Mutating a minibinder against an Rrf2 family transcriptional regulator

The target was an Rrf2 family transcriptional regulator, with this sequence: MWISTKAQYGLRALVDIARQPDDVVPLRDVSARQGISQAYLEQIASNLRRSGFIRSVRGASGGYRLARTPEQINAYDVVVAMEGSIAPVHCVEAEHSCDRSGACSTEGLWRRVDSALREVLGASTLADLIREEEARQTPRLVQLEPVPSFSEGAPH

The starting binder had this sequence: SSNLSPAELEEEFKKAQAVYARKLEAQRAALRKAKGGKATEDELLAIGNALMDEVDDKMRRLQQ

Predicted complex (target, then binder):
Amino acid sequence: MWISTKAQYGLRALVDIARQPDDVVPLRDVSARQGISQAYLEQIASNLRRSGFIRSVRGASGGYRLARTPEQINAYDVVVAMEGSIAPVHCVEAEHSCDRSGACSTEGLWRRVDSALREVLGASTLADLIREEEARQTPRLVQLEPVPSFSEGAPH
Amino acid sequence: SSNLSPAELEEEFKKAQAVYARKLEAQRAALRKAKGGKATEDELLAIGNALMDEVDDKMRRLQQ
């Protein structure tokens, strides 16, 4: 299972936008803070806007704002919006493959994996992630950084 | 399992984003030309998403 770079930066972009004191956040500022190009970030923002997480604001002070409260946005919905689906296999994508033959002997295992993903990601709201980010930027003991878990920052 | 350092992975991501930007411009321009300037937002978004998938695939390979 893989959480893509686009999904990871999608979550980071939403947290960044939601944390700014200004209601409207220019993408160039998010690009600078998150260390990704504006072209890549524009595509992320387009996906987030189409999914109803942010809306655009035109004009000289243009940018993006949240379209929902941080408590109404969970990490699962954001990841799915960026990925399409994160089900471990097709046969556990509900509603359209569960009535096949019993030939899929491992279906129960993959359903448990899918349920665990939904539970963990669905339990984390954007509000939770904002609180974690603010705690990380205050000198404190707890440091669980929301970077890619694929060891970009960890030694092997 | 790649042995690239975090700094080396970051540099490769920057390179991948530069390639992404060039391909995006070219492919969207080609689609607009083929559609007489009437490419839909959904069609343009799909090009960007496919190219983001290419970036994700490259980064995954570098981390294996």

All the structures and binding effects described here came from calculation, and none was measured in an experiment.

Round 1 made two mutations in the starting binder, which served as the reference. Ser2Tyr changed a loop residue with no steady target contact, while Met52Ala shortened a second-helix residue that lay against the target's Lys6, Tyr40 and Gln43. The pair was predicted to destabilize the complex. Tyr2 made no lasting contact, and Ala52 only grazed target Lys6 and Tyr40. Lost packing at position 52 was the likely cause, although that mutation was not tested alone.

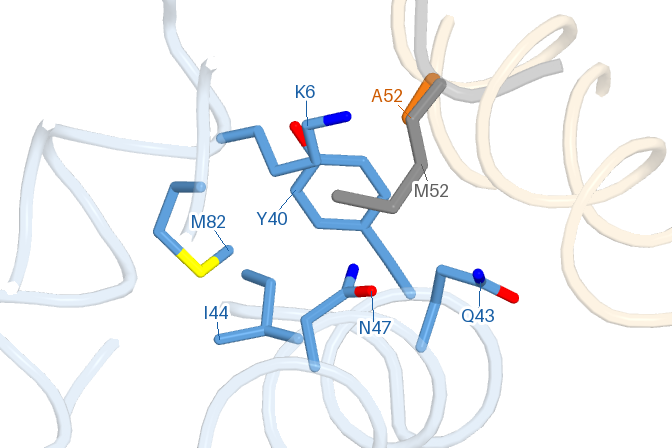
Met52Ala near target Lys6, Tyr40 and Gln43, with the old side chain in gray, the new one in orange and target residues in blue. In every panel, a dashed line is a polar contact in that particular model; the text counts only contacts that most of the models share.

Round 2 combined Ser2Met with Leu9Lys in the binder's first helix. Neither original residue touched the target consistently. Predicted binding was essentially unchanged. The replacements also stayed clear of the target, which probably explains why even a new charge made little difference.

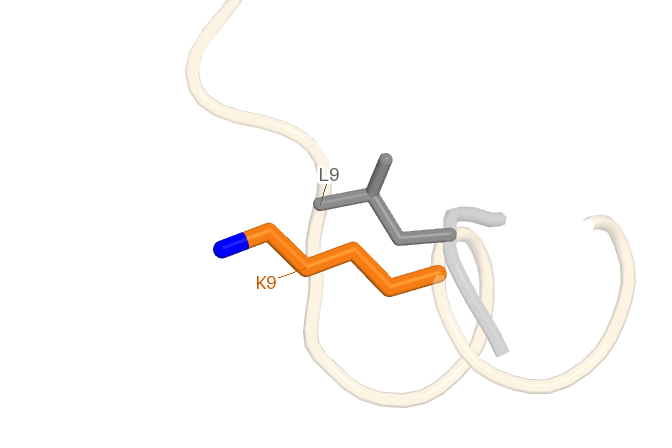
Leu9Lys, with the old binder overlaid on the new pose and no target residue near enough to draw.

Round 3 introduced Gln63Met near the binder's C terminus, where the glutamine rested on Trp2 in a target loop. The mutation was predicted to leave the complex about as stable as the reference. Methionine kept the contact, suggesting that the glutamine's polar amide was dispensable.

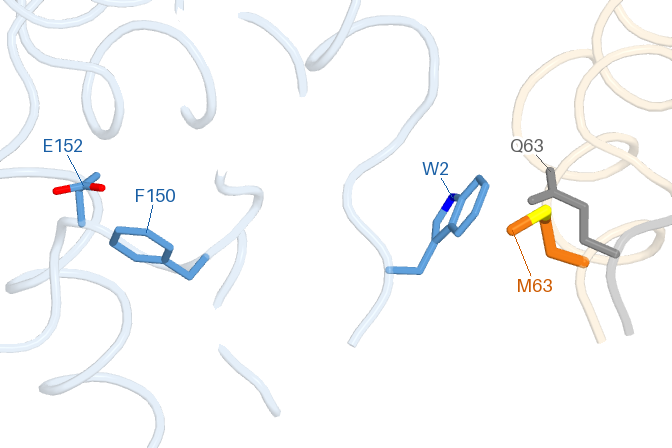
Gln63Met with target Trp2, Phe150 and Glu152.

In round 4 the mutation was Gln17Met. This first-helix glutamine contacted the target's Ile36, Ser37 and Tyr40, and hydrogen bonded to the backbone and side chain of Ser37. The substitution was predicted to diminish binding. Met17 touched the same residues without the hydrogen bonds, and binder Arg60 lost contact with target Trp2. Methionine is similar in size to glutamine but has no amide, so filling the space beside this target loop was apparently not enough.

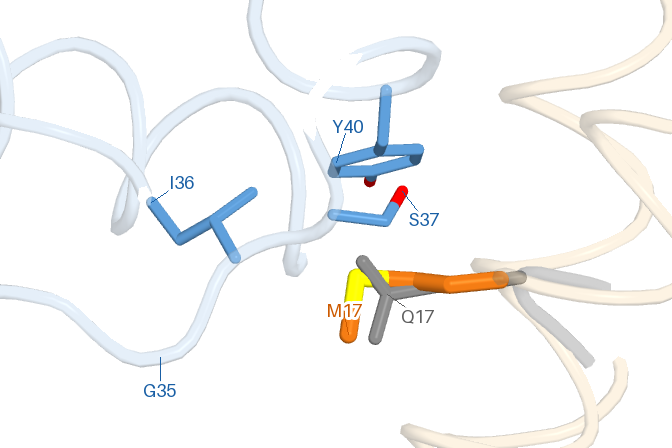
Gln17Met with target Gly35, Ile36, Ser37 and Tyr40.

Round 5 paired Gln17Leu, at the binder's hydrogen bonding partner for target Ser37, with Gln63Met beside target Trp2. Together they were predicted to destabilize the complex. Met63 kept its contact, but Leu17 reached only target Tyr40, and binder Val55 lost its packing on that ring. Since Gln63Met alone had been neutral, the nonpolar residue at position 17 was probably responsible.

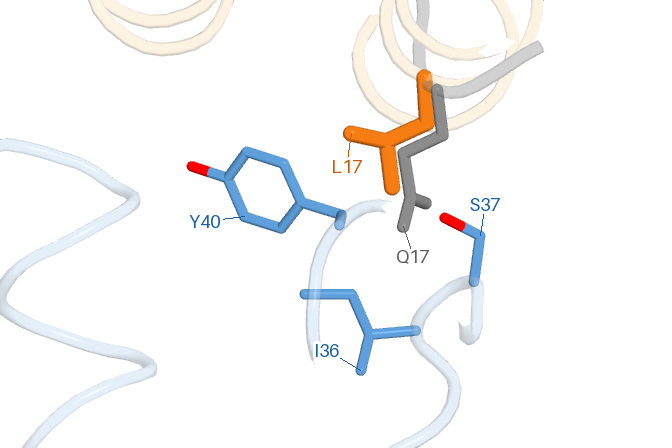
Gln17Leu with target Ile36, Ser37 and Tyr40.

Round 6 tested Asp56Gln in the binder's second helix. The aspartate sat against target Ser4 and Thr5 and accepted hydrogen bonds from the backbone of Thr5 and Lys6. Binding was predicted to diminish. Gln56 touched and hydrogen bonded to target Ser4, but the backbone bonds were gone. Target Thr5 and Lys6 begin a helix, where exposed backbone NH groups favor a negatively charged acceptor, and the longer, neutral glutamine probably capped them less well.

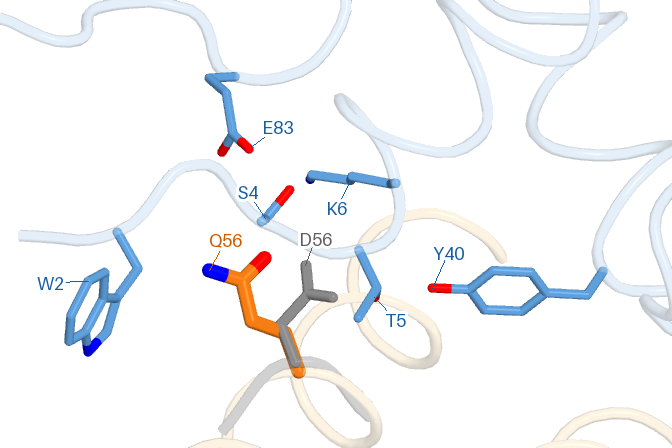
Asp56Gln with target Ser4, Thr5, Lys6 and their neighbors.

Round 7 brought together Met59Phe and Gln63Asn. In the reference, Met59 just brushed target Thr5 and Gln63 lay on target Trp2. The model predicted that these mutations would destabilize the complex. Phe59 remained marginal, the shorter Asn63 had no steady contact, and binder Gln17 stopped packing on target Tyr40. The effects of the two mutations could not be separated.

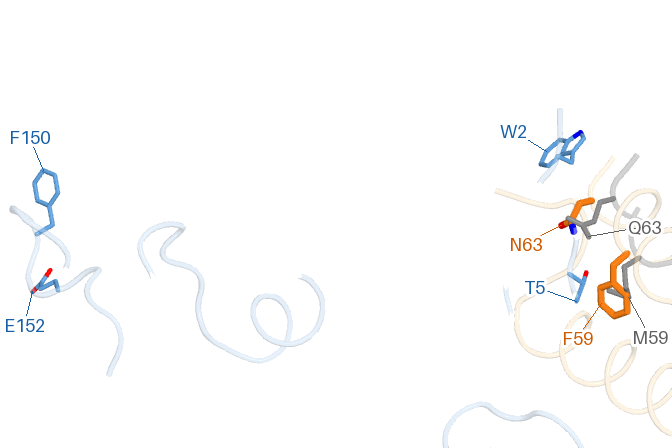
Met59Phe and Gln63Asn with target Trp2, Thr5, Phe150 and Glu152.

For round 8, Ser2Asn altered the binder's noncontacting loop position and Gln63Leu replaced the neighbor of target Trp2. No appreciable change in binding was predicted. Neither new residue contacted the target steadily, which suggested that the contact made by position 63 contributed little.

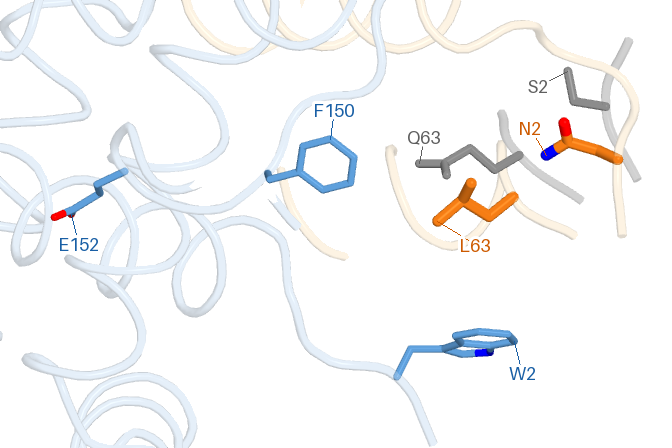
Gln63Leu and Ser2Asn, shown with target Trp2, Phe150 and Glu152.

Round 9 combined Gln17Met and Gln63Met, replacing the glutamines that met target Ser37 and Trp2, respectively. This combination was predicted to diminish binding. Both methionines preserved the packing, but the hydrogen bonds to target Ser37 again disappeared. The result agreed with the single mutations and pointed once more to the amide at position 17.

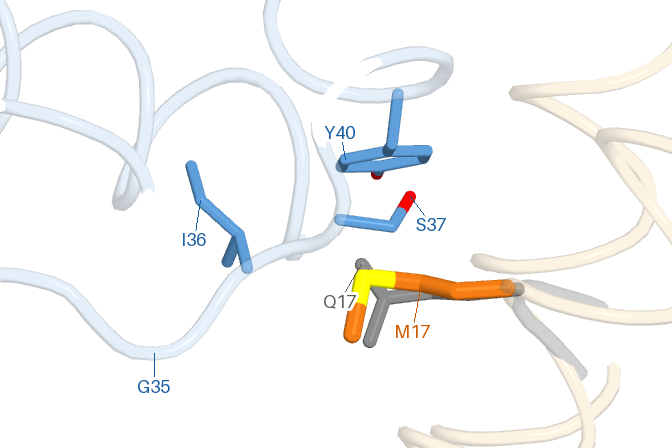
Gln17Met with target Gly35, Ile36, Ser37 and Tyr40.

Round 10 made the single mutation Met59Lys, at a position only loosely touching target Thr5. It was predicted to destabilize the complex. Lys59 was just as peripheral, but contacts shifted elsewhere. Binder Met52 gained target Ile44, while Phe13 lost target Tyr40, Gln17 lost target Ile36, and Asp56 lost its bond to the backbone of target Lys6. Position 59 may influence how the binder sits, although its own contacts did not explain the result.

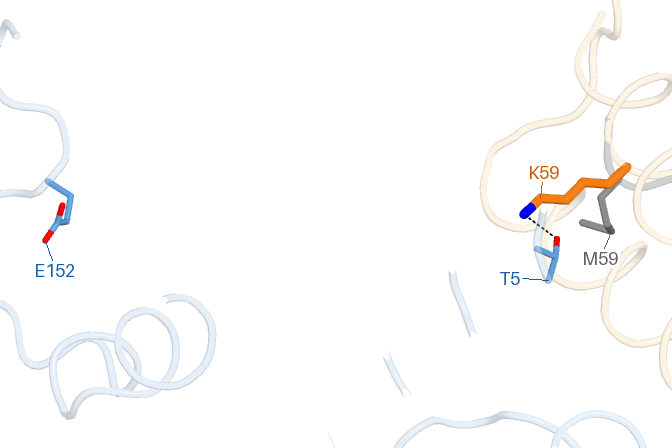
Met59Lys with target Thr5 and Glu152.

Round 11 introduced Leu45Asp and Gln63His. Leu45, in the second helix, leaned on target Arg50 and had a backbone hydrogen bond with target Gln43, while Gln63 touched target Trp2. The pair was predicted to stabilize the complex, and this design became the reference. Asp45 stayed against target Arg50, formed a salt bridge with it, and hydrogen bonded to target Gln43 and Ser46. His63 had no steady contact. A carboxylate suits this polar, positively charged face of a target helix, making Asp45 the likelier contributor, though it was not introduced alone.

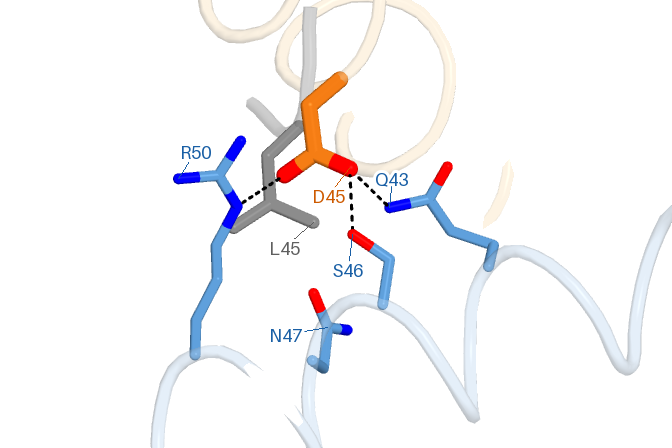
Leu45Asp with target Gln43, Ser46, Asn47 and Arg50.

Round 12 applied Asp45Ile to the new reference, replacing the aspartate that engaged target Gln43, Ser46 and Arg50. The change was predicted to diminish binding. Ile45 lay against target Ser46 and Arg50 and had a backbone hydrogen bond with Gln43, but the salt bridge and the bond to Ser46 were lost. This single mutation supported the inference that the site preferred a carboxylate to a hydrocarbon.

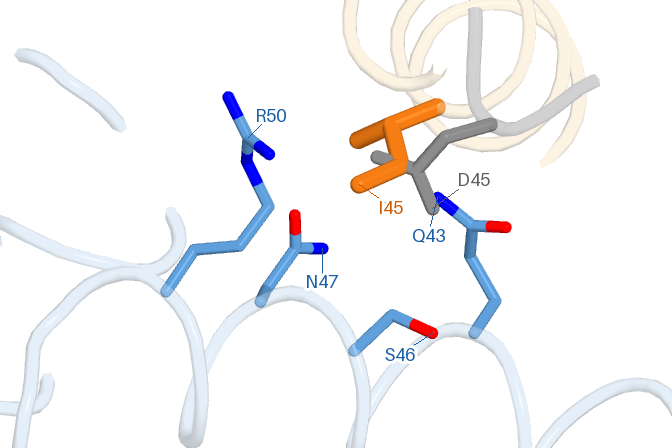
Asp45Ile with target Gln43, Ser46, Asn47 and Arg50.

In round 13, Gln17Leu was joined by Asp42Tyr. Gln17 hydrogen bonded to target Ser37, and Asp42 formed a salt bridge with target Arg50. The complex was predicted to be destabilized. Leu17 touched target Ile36 and Tyr40 but no longer Ser37, and Tyr42 found no steady partner. Polar interactions had been removed at both sites, so either loss could have contributed.

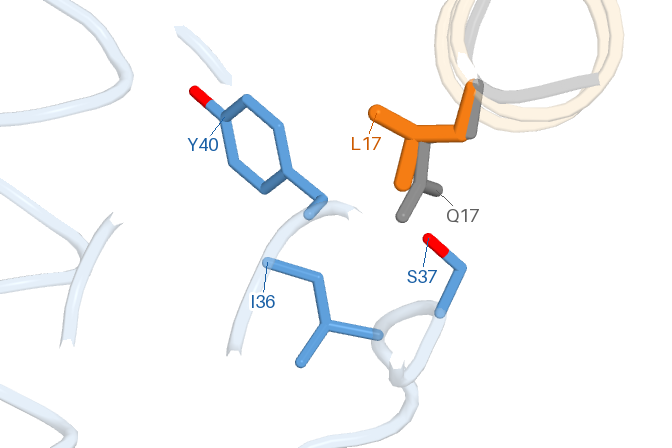
Gln17Leu with target Ile36, Ser37 and Tyr40, the old binder overlaid on the new pose.

Round 14 tested Phe13Gln with Arg60Asn. The first-helix Phe13 nestled against target Thr5, Tyr9 and Tyr40, whereas Arg60 had no steady contact in this reference. These mutations were predicted to diminish binding greatly. Gln13 only skimmed target Thr5 and Tyr9, and Asn60 made no lasting contact. Binder Gln17 gained a hydrogen bond to target Tyr9 but lost Ile36. Removing a nonpolar ring from an aromatic patch was the most plausible cause, although the mutations were not separated.

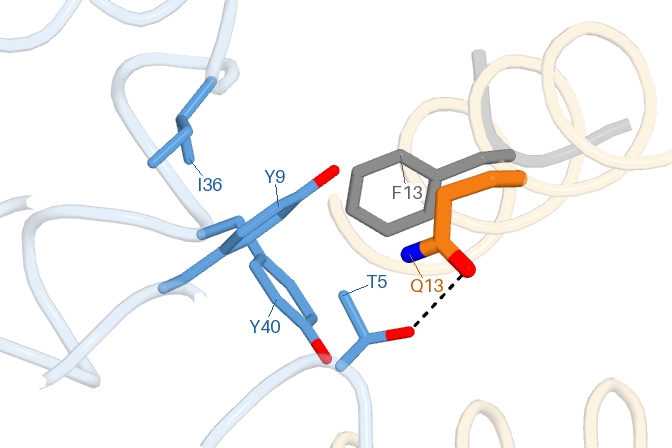
Phe13Gln with target Thr5, Tyr9, Ile36 and Tyr40.

Round 15 combined Phe13Tyr and Val55Phe. Both original residues touched target Tyr40, and Phe13 also met target Thr5 and Tyr9. A large destabilization of the complex was predicted. Phe55 contacted target Thr5 and Tyr40, but Tyr13 kept only glancing contact with Thr5 and Tyr9, and binder Gln17 lost target Ile36 and Tyr40. The added hydroxyl, the larger residue at position 55, or both may have crowded a closely fitted patch.

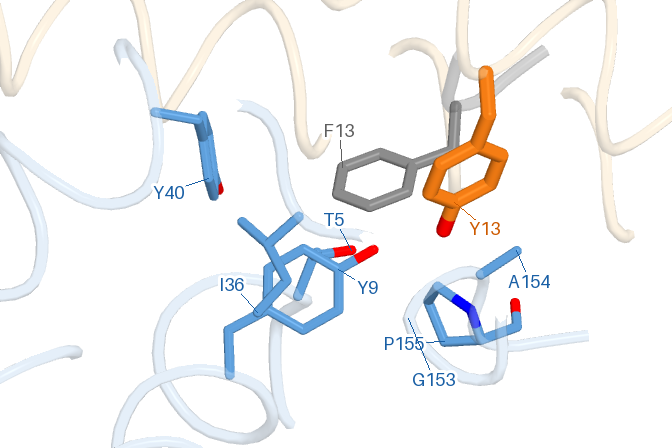
Phe13Tyr with target Thr5, Tyr9, Ile36, Tyr40 and nearby C-terminal residues.

Round 16 made the mutation Tyr20Phe in the first helix, where the tyrosine rested on target Ala39 and Tyr40. It was predicted to boost binding, and the design was carried forward as the reference. Phe20 kept those contacts and added target Gln43. The tyrosine hydroxyl had made no hydrogen bond to the target, so removing it may have let the ring settle closer without having to strip water from a polar group.

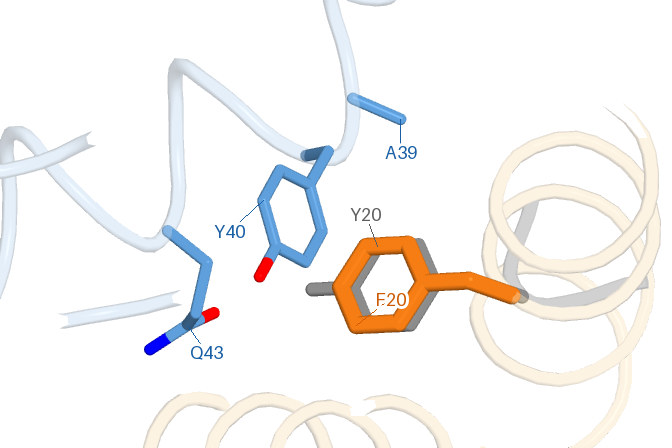
Tyr20Phe with target Ala39, Tyr40 and Gln43.

Round 17 paired Phe13Tyr with Arg28Asn. Phe13 contacted target Thr5, Tyr9 and Tyr40, and Arg28 hydrogen bonded to target Gln43. The mutations were predicted to destabilize the complex severely. No reliable binding arrangement emerged, so new contacts could not be assigned. Phe13Tyr had now appeared in two large setbacks, but the much shorter residue at position 28 could also have mattered.

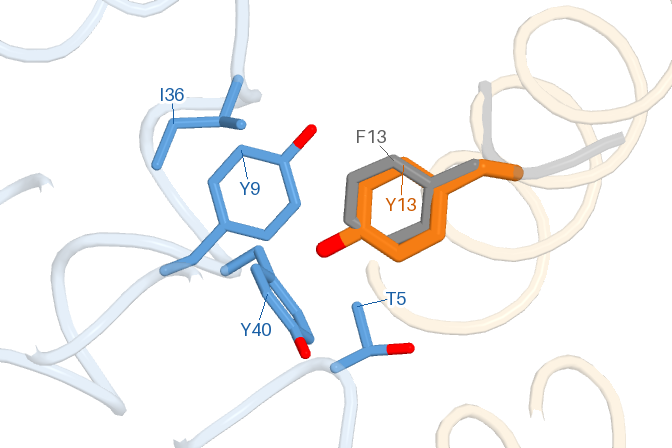
Phe13Tyr with target Thr5, Tyr9, Ile36 and Tyr40, the variant overlaid on the earlier design's pose.

Round 18 introduced Arg60Phe at a second-helix position that touched target Trp2 in the current reference. Binding was predicted to stay about the same, so the mutation was not retained. Phe60 also lay on target Trp2, and binder Phe13 gained contact with target Ile36. An aromatic ring apparently offered this tryptophan no advantage over the long arginine side chain.

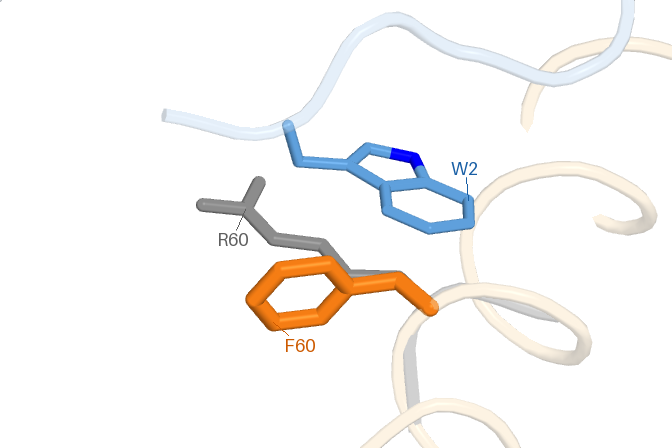
Arg60Phe with target Trp2.

Round 19 combined Met52Gln and Asp56Gln. Met52 lay against target Lys6, Tyr40 and Gln43. Asp56 touched target Ser4 and Lys6, hydrogen bonded to the backbone of Thr5 and Lys6, and formed a salt bridge with Lys6. The pair was predicted to diminish binding sharply, and the binder could not be placed with confidence. Asp56Gln had already been unfavorable alone, and making position 52 polar may have compounded the loss.

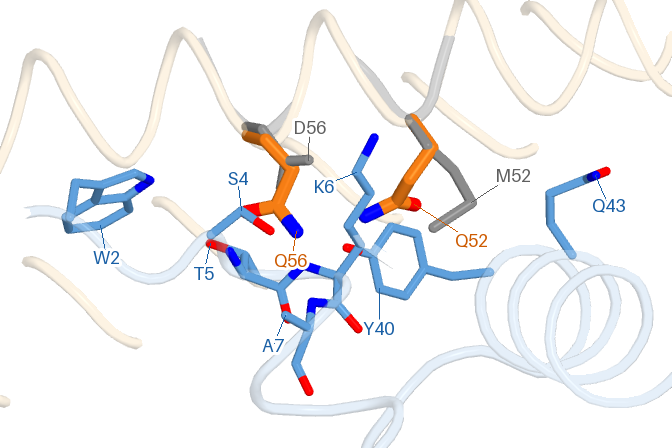
Met52Gln and Asp56Gln with target Thr5, Lys6, Tyr40, Gln43 and their neighbors, the variant overlaid on the earlier design's pose.

The best design was the one from round 16, carrying Tyr20Phe, Leu45Asp and Gln63His. It was predicted to bind far better than the starting binder, and its interface was modelled with confidence. Its sequence was: SSNLSPAELEEEFKKAQAVFARKLEAQRAALRKAKGGKATEDELDAIGNALMDEVDDKMRRLHQ

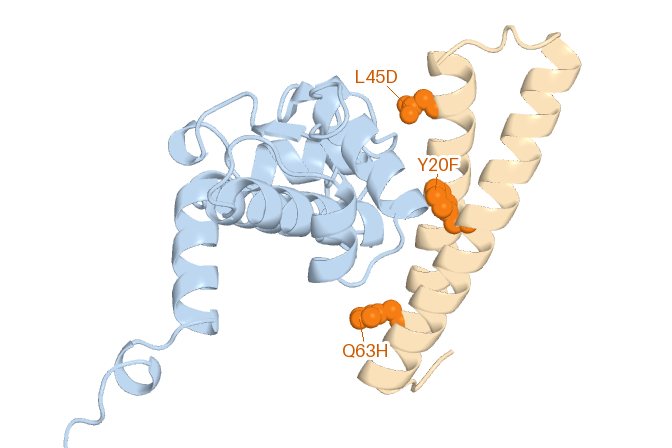
The whole final complex, with the target in pale blue, the binder in pale orange and the side chains that differ from the start as orange spheres.

For this target, the predictions favored nonpolar packing around its Tyr40, supplied by binder Phe13, Phe20, Met52 and Val55. Around that core they favored matched polar groups: the amide of binder Gln17 at the target's Ser37 loop, Asp56 at the start of the target helix bearing Thr5 and Lys6, and Asp45 beside target Ser46 and Arg50. The modelled interface also kept salt bridges from binder Asp42 to target Arg50 and from binder Asp53 to target Lys6, with hydrogen bonds from binder Arg28 and Asn49 to target Gln43, though none of these residues was mutated alone.

The predictions argued against nonpolar residues at binder positions 17 and 45, glutamine at 56, lysine at 59 and the tyrosine hydroxyl at 20. Replacing Phe13 or Met52 was also consistently unfavorable, although always in combination with another mutation. Binder positions 60 and 63, beside target Trp2, tolerated some substitutions, but extra hydrophobicity there brought no predicted gain.